The target was a phage protein with this sequence: MTRRTITLTIADKDFDFTLGAPEVTKYFNAMTQTNKIAPAHNLLSTSVKADQRDDLKLYLVNPVTVIQIAGALLEEFSPDVEITVKKPSDTPSA

The starting binder was a nanobody, numbered here sequentially along its chain: QVQLVETGGGLVQPGGSLKLSCAASGSISIKYTMGWYRQAPGKQRELVATMIGGAPLPSEDSVKGRFTISRDNAKNTVYLQMNSLKPEDTAVYYCNAWNLRRPYDDYWGQGTQVTVSS

Modelled complex:
């Protein structure tokens, strides 16, 4: 995966995030059923442009917002891949 | 909606190998990843391997070099090749799909038991 800079508009201000495979790997490796907010917070804090970090912190106080911003960032990083599953157990024989 | 079905678990001796399969049925949004987690008795579920956009992400040190994730996009199936198995790998292994935008809205299989014992 190639390192990319992604711009997100949050409350009418543009924030620049730079991430690649290492940052995304760390996010998923830290995710569990009970540990979802801290990985998202870390993803955002470590990938945002350094001179924007303090401004971004204002939006990272609310865990719901942390999840929403991290989700948008990851969606932009990932190619738009629709995984359409034909139901193998439901597909009748010709 | 979406069902994830794991197969391939079993009993294996230390140093052995197993290949797990996870077949997804139903429609999966483009907002999902797919991966493998495991849960040993009395422990929290932990990530083993994951893929995003069809590419595997680097593994953690505990399984580095021993476990390999792969995907067959035509079959909507992900695999976990487990080599050099150790007793500490004993766990129920779950396939999952994370919704990138809504990580609390995720899909999990029922799990397949892997037991590494003499």
């Amino acid at each position: 995966m190639t390192r990319r800079t992604i711009t997100l508009t949050i409350a009418d201000k543009d924030f620049d995030f730079t991430l690649g495979a290492p940052e995304v790997t760390k996010y998923f490796n830290a995710m569990t059923q009970t540990n979802k907010i801290a990985p998202a917070h870390n993803l955002l804090s470590t990938s945002v442009k350094a001179d924007q970090r303090d401004d971004l912190k204002l939006y990272l106080v609310n865990p719901v917002t942390v999840i929403q911003i991290a989700g948008a960032l990851l969606e932009e990083f990932s190619p738009d891949v629709e995984i359409t599953v034909k139901k193998p157990s439901d597909t009748p024989s010709a | 909606q979406v069902q994830l079905v794991e197969t391939g678990g079993g009993l294996v001796q230390p140093g052995g190998s197993l290949k797990l399969s996870c077949a997804a049925s139903g429609s999966i949004s483009i907002k999902y990843t797919m991966g493998w987690y495991r849960q040993a008795p009395g422990k929290q579920r932990e990530l083993v391997a994951t893929m995003i956009g069809g590419a595997p992400l680097p593994s953690e040190d505990s399984v580095k070099g021993r476990f390999t994730i792969s995907r067959d996009n035509a079959k909507n199936t992900v695999y976990l090749q487990m080599n050099s198995l150790k007793p500490e790998d004993t766990a129920v292994y779950y396939c999952n799909a994370w919704n990138l935008r809504r990580p609390y809205d995720d899909y999990w299989g029922q799990g397949t038991q892997v037991t590494v014992s003499s």

All the structures and outcomes below were computed, and none was measured in an experiment.

When introduced into the binder, Y104K was predicted to impair binding severely. Y104, in the CDR3 loop, had rested against the target's K36, and with lysine there the complex had no reliable predicted arrangement. That left no new contacts to inspect, but trading an aromatic ring for a positive charge beside another lysine plausibly cost packing and added repulsion.

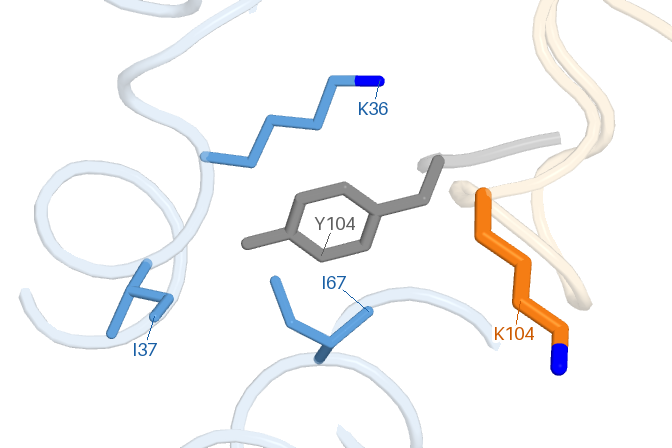
Y104K near the target's K36, I37 and I67, with the old side chain in gray, the new one in orange and target residues in blue. Only one of the repeated predictions is pictured each time, with dashes for its possible hydrogen bonds; only those that persist from model to model count as bonds in the text.

The predicted effect of Y104W on binding was detrimental. Tryptophan lay against the target's I67 instead of K36, and the binder's W98 lost touch with K36 too. New contacts from the binder's I52 and P103 to the target's L74 and M31, respectively, did not compensate. Being aromatic was apparently not enough, and tyrosine may simply have fitted better along the lysine's hydrocarbon stem.

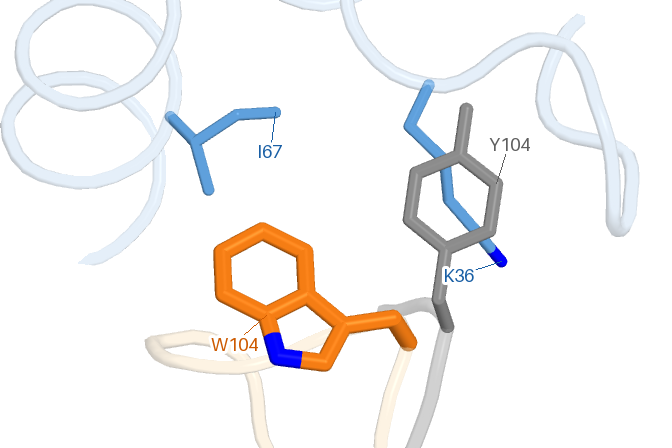
Y104W with the target's K36 and I67, the old binder laid onto the new pose.

The next step tried L57N, in CDR2: a probable impairment, according to the prediction. Leucine had covered V24, T25 and F28 on a target helix, whereas asparagine met only the target's M1. The binder's W108 also lost its contact with the target's Q33. A polar amide was probably a poor match for this largely nonpolar patch.

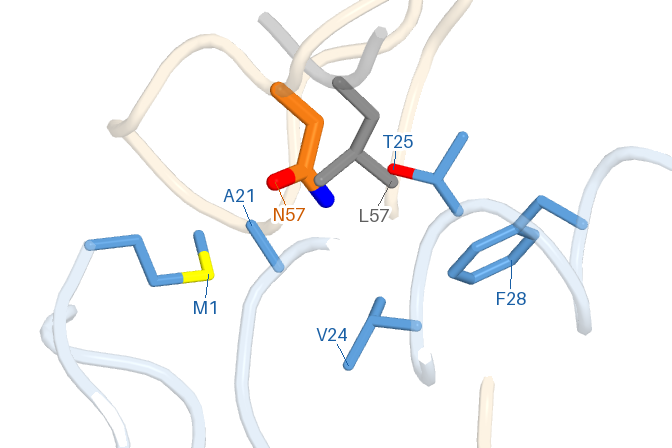
L57N with the target's M1, A21, V24, T25 and F28.

The Y32E change, in CDR1, was computed to be about neutral for binding. Neither side chain made a consistent contact with the target, which may explain why so different a residue was tolerated. Some packing disappeared elsewhere, between the binder's W98 and the target's M31 and K36, and between the binder's L100 and the target's F28, without an evident penalty. The starting design remained the running best.

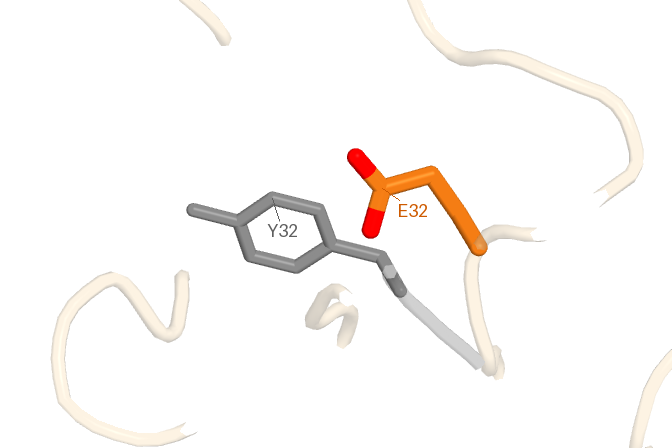
Y32E, with the old binder laid onto the new pose and no target residue near enough to draw.

Introducing T50L into CDR2 improved predicted binding, and this design became the running best. Both threonine and leucine sat against the target's F28, so no new partner accounted for the gain. A reasonable inference is that leucine, longer and free of a hydroxyl group, offered the phenyl ring a better hydrophobic surface.

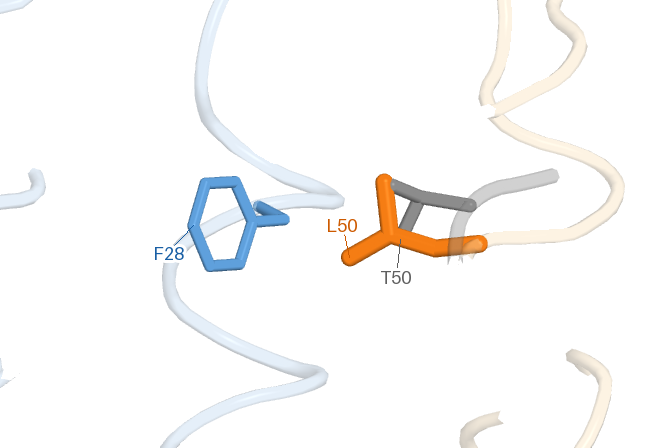
T50L beside the target's F28.

The effect of G53Y on modelled binding was strongly detrimental. This CDR2 glycine had only grazed the target's S78 and P79, while tyrosine pressed against the target's E75 and S78 and formed a hydrogen bond to E75. Those added contacts did not explain the result. The loop may have needed glycine's backbone freedom, or the ring may have crowded E75, the salt-bridge partner of the binder's R101.

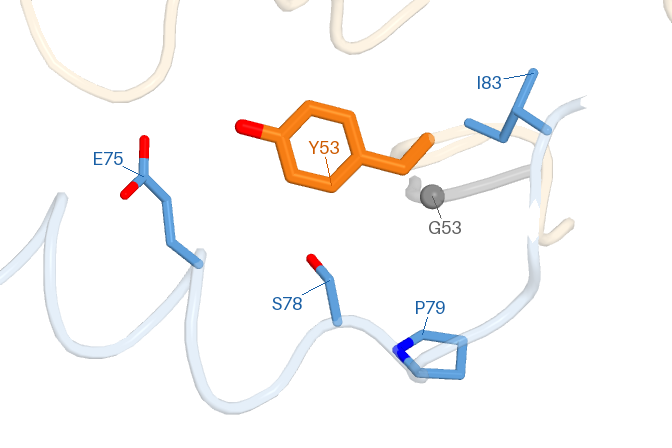
G53Y with the target's E75, S78, P79 and I83.

For T33F, in CDR1, the prediction was a large impairment. Phenylalanine touched the target's F28, just as threonine had. Relative to the running best, the binder's P103 gained a backbone hydrogen bond to the target's K36, while the binder's W98 lost its packing against that lysine. With several binder side chains already gathered around F28, there may have been too little room for another ring.

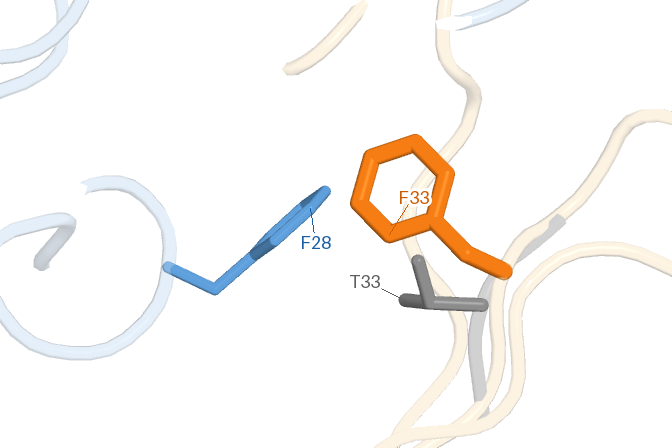
T33F beside the target's F28.

The W98F change, in CDR3, was predicted to help binding, and it joined T50L in the running best. Tryptophan had been touching the target's F28, M31, T32 and K36. Phenylalanine kept F28 and M31 and added the target's Y27, suggesting that a single nonpolar ring fitted this cluster of aromatics and methionine more neatly.

The surrounding interface shifted as well. The binder's L47 moved from the target's N29 to T25, its L57 reached the target's F77, and its P103 made the backbone hydrogen bond to K36. The binder's Y37 gave up a hydrogen bond to the backbone of F28. Some of the benefit could have come from this wider adjustment.

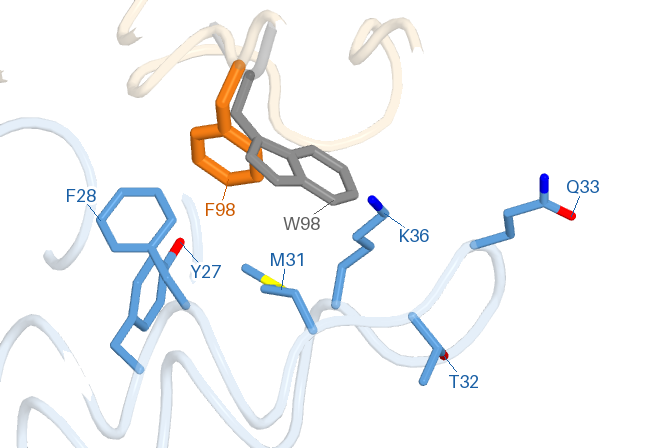
W98F with the target's Y27, F28, M31, T32, Q33 and K36.

When introduced into this T50L/W98F binder, L100I impaired predicted binding. Either residue at this CDR3 position lay against the target's L74 and E75, so the contacts offered no explanation. Isoleucine has the same atoms as leucine but branches closer to the backbone, which may have made it harder to accommodate between the loop and the target helix.

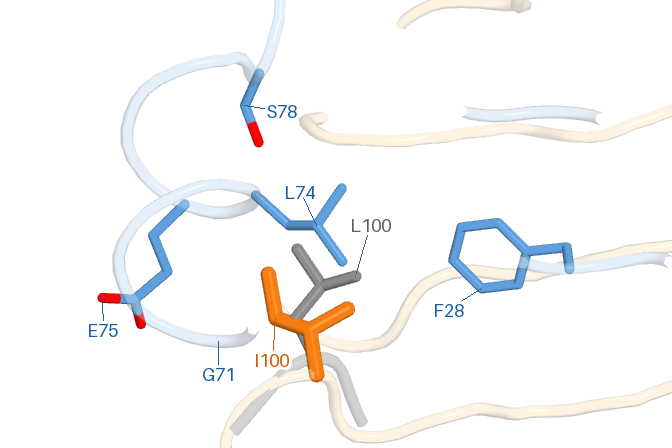
L100I with the target's F28, G71, L74, E75 and S78.

The computed effect of D106E on binding was favorable, and the replacement was carried forward. The CDR3 aspartate had formed a salt bridge with the target's K36, and glutamate preserved it. Its extra methylene group presumably let the same negative charge meet the lysine at a better distance or with less strain.

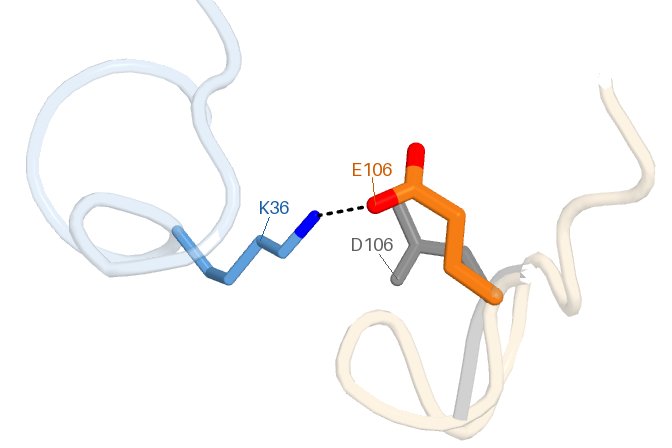
D106E beside the target's K36.

Then came L57F: a probable impairment of binding in the model. In the running best, now T50L/W98F/D106E, this CDR2 leucine nestled against the target's A21, V24 and F77. Phenylalanine reached the same residues, and the binder's A55 even picked up a contact with the target's D80. The contacts alone did not account for the loss, though a flat, rigid ring may have matched the patch less well than leucine's forked tip.

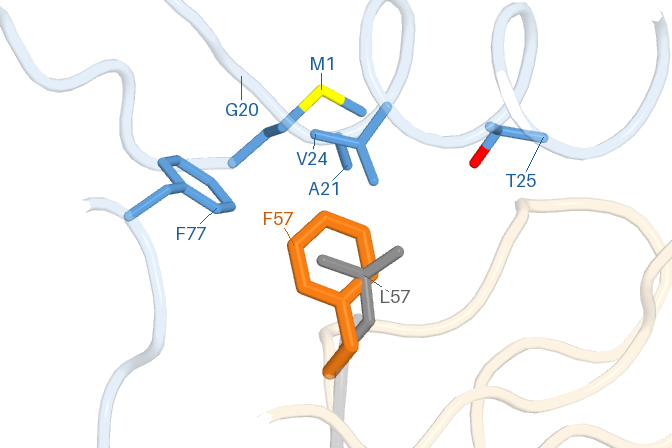
L57F among target residues including A21, V24 and F77.

The F98L change was roughly neutral for predicted binding, so the running best kept F98. Of the target's Y27, F28 and M31, leucine retained only M31. Meanwhile the binder's L100 came into contact with F28, and its I52 parted from the target's S78. A smaller hydrophobic residue seemed acceptable here, perhaps because its CDR3 neighbor covered some of the surface it left.

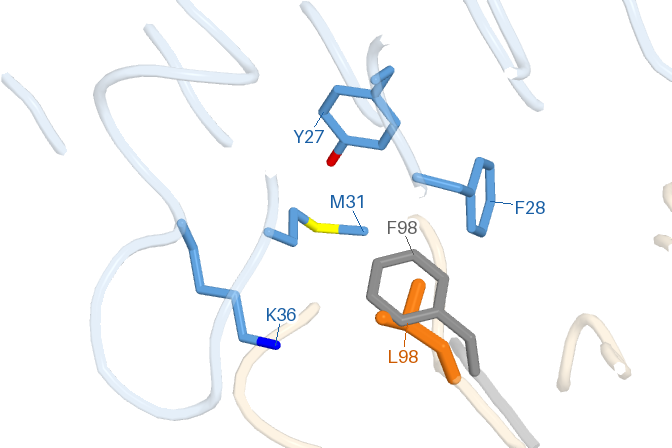
F98L with the target's Y27, F28, M31 and K36.

Placed in the running best, L57V was predicted to weaken binding. Valine still touched the target's A21 and F77 but no longer reached V24. Being one carbon shorter and branched next to the backbone, it probably left part of the hydrophobic patch unfilled.

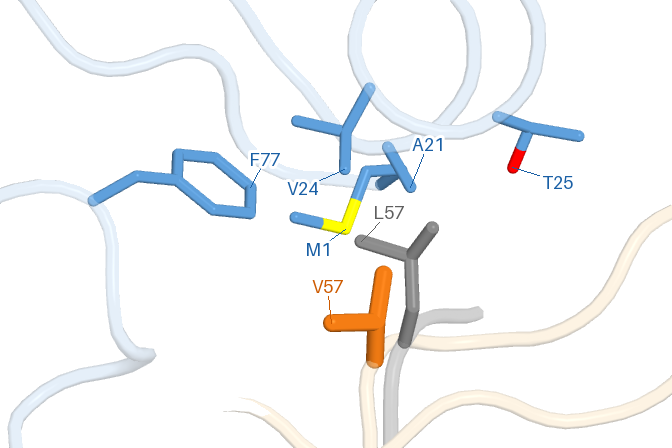
L57V with the target's M1, A21, V24, T25 and F77.

The modelled effect of L57W on binding was severely detrimental. Tryptophan kept leucine's target partners, A21, V24 and F77, and extended to G20, but the binder's neighboring P58 lost its contact with A21. The bulky indole may have pushed this stretch of the binder out of its preferred position.

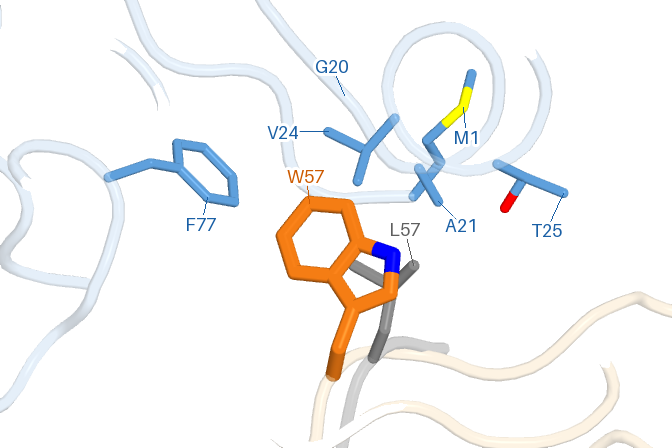
L57W among target residues including G20, A21, V24 and F77.

For L57G, the computed verdict was a large impairment. Without a side chain, the position lost the target's A21, V24 and F77 and merely brushed its M1. The binder's I30 and P58 gained contacts with the target's V81 and V24, respectively, but these apparently could not replace the buried leucine. A more flexible backbone may have added to the cost.

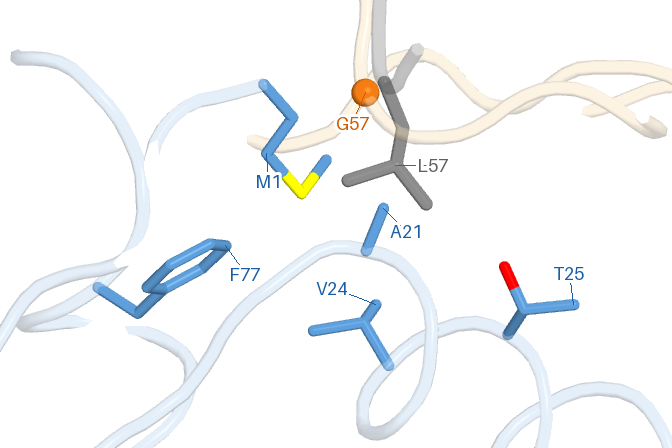
L57G with the target's M1, A21, V24, T25 and F77.

The L57I change hurt predicted binding. Like valine, isoleucine held on to the target's A21 and F77 and missed V24. Since isoleucine matches leucine in size and is similarly hydrophobic, this result pointed to shape: a branch farther from the backbone seemed to suit the patch better.

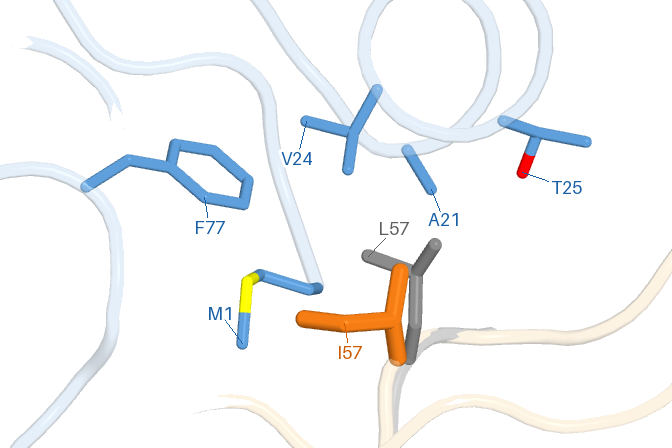
L57I among target residues including A21, V24 and F77.

When introduced into CDR3, F98Y was predicted to impair binding. Tyrosine kept the contacts with the target's Y27, F28 and M31 and added a hydrogen bond to Y27, but the backbone hydrogen bond between the binder's P103 and the target's K36 disappeared. Accommodating the hydroxyl may have shifted the loop, and the new bond may not have repaid the cost of taking a polar group out of water.

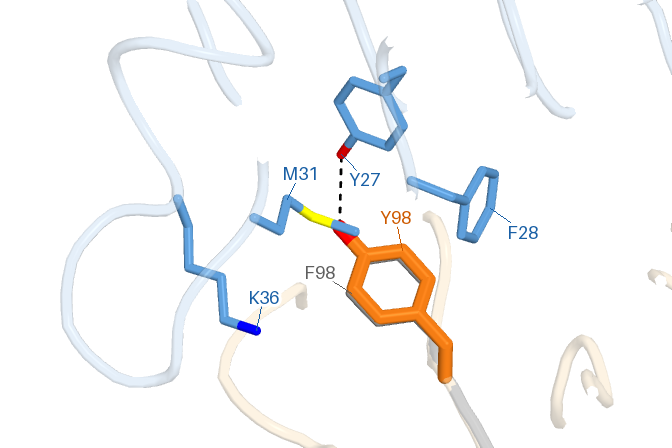
F98Y with the target's Y27, F28, M31 and K36, the old binder laid onto the new pose.

The best design overall was T50L/W98F/D106E, which had a confidently modelled interface and was predicted to bind far better than the starting nanobody. Its sequence was: QVQLVETGGGLVQPGGSLKLSCAASGSISIKYTMGWYRQAPGKQRELVALMIGGAPLPSEDSVKGRFTISRDNAKNTVYLQMNSLKPEDTAVYYCNAFNLRRPYDEYWGQGTQVTVSS

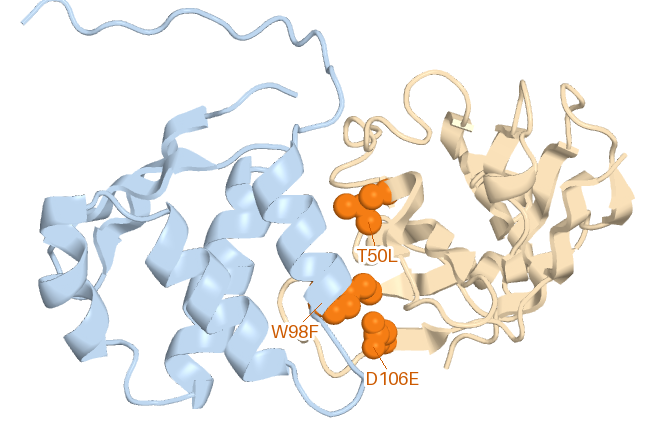
The whole final complex, with the target in pale blue, the binder in pale orange and the side chains that differ from the start as orange spheres.

For this target, the predictions favored well-fitted, medium-sized hydrophobic side chains against the helices. Binder position 50 did better with leucine than threonine beside the target's F28. Position 98 suited phenylalanine against the target's Y27, F28 and M31, with leucine about as good and tryptophan and tyrosine worse. Position 57 was especially selective: facing the target's A21, V24 and F77, leucine outperformed every smaller, larger, polar or differently branched alternative tried.

The favored designs also gathered CDR3 around the target's K36, with a backbone hydrogen bond from P103, packing from Y104 and a salt bridge from position 106, where glutamate beat aspartate. The binder's L100 covered the target's L74 and E75, and its R101 paired with E75, although no replacement tested that arginine.

The predictions argued against large rings at binder positions 33, 53 and 57, branching next to the backbone at 57 and 100, and lysine or tryptophan at 104. Extra contacts and hydrogen bonds were no guarantee of improvement. What they favored was refining the size, shape and reach of side chains that already faced a suitable partner.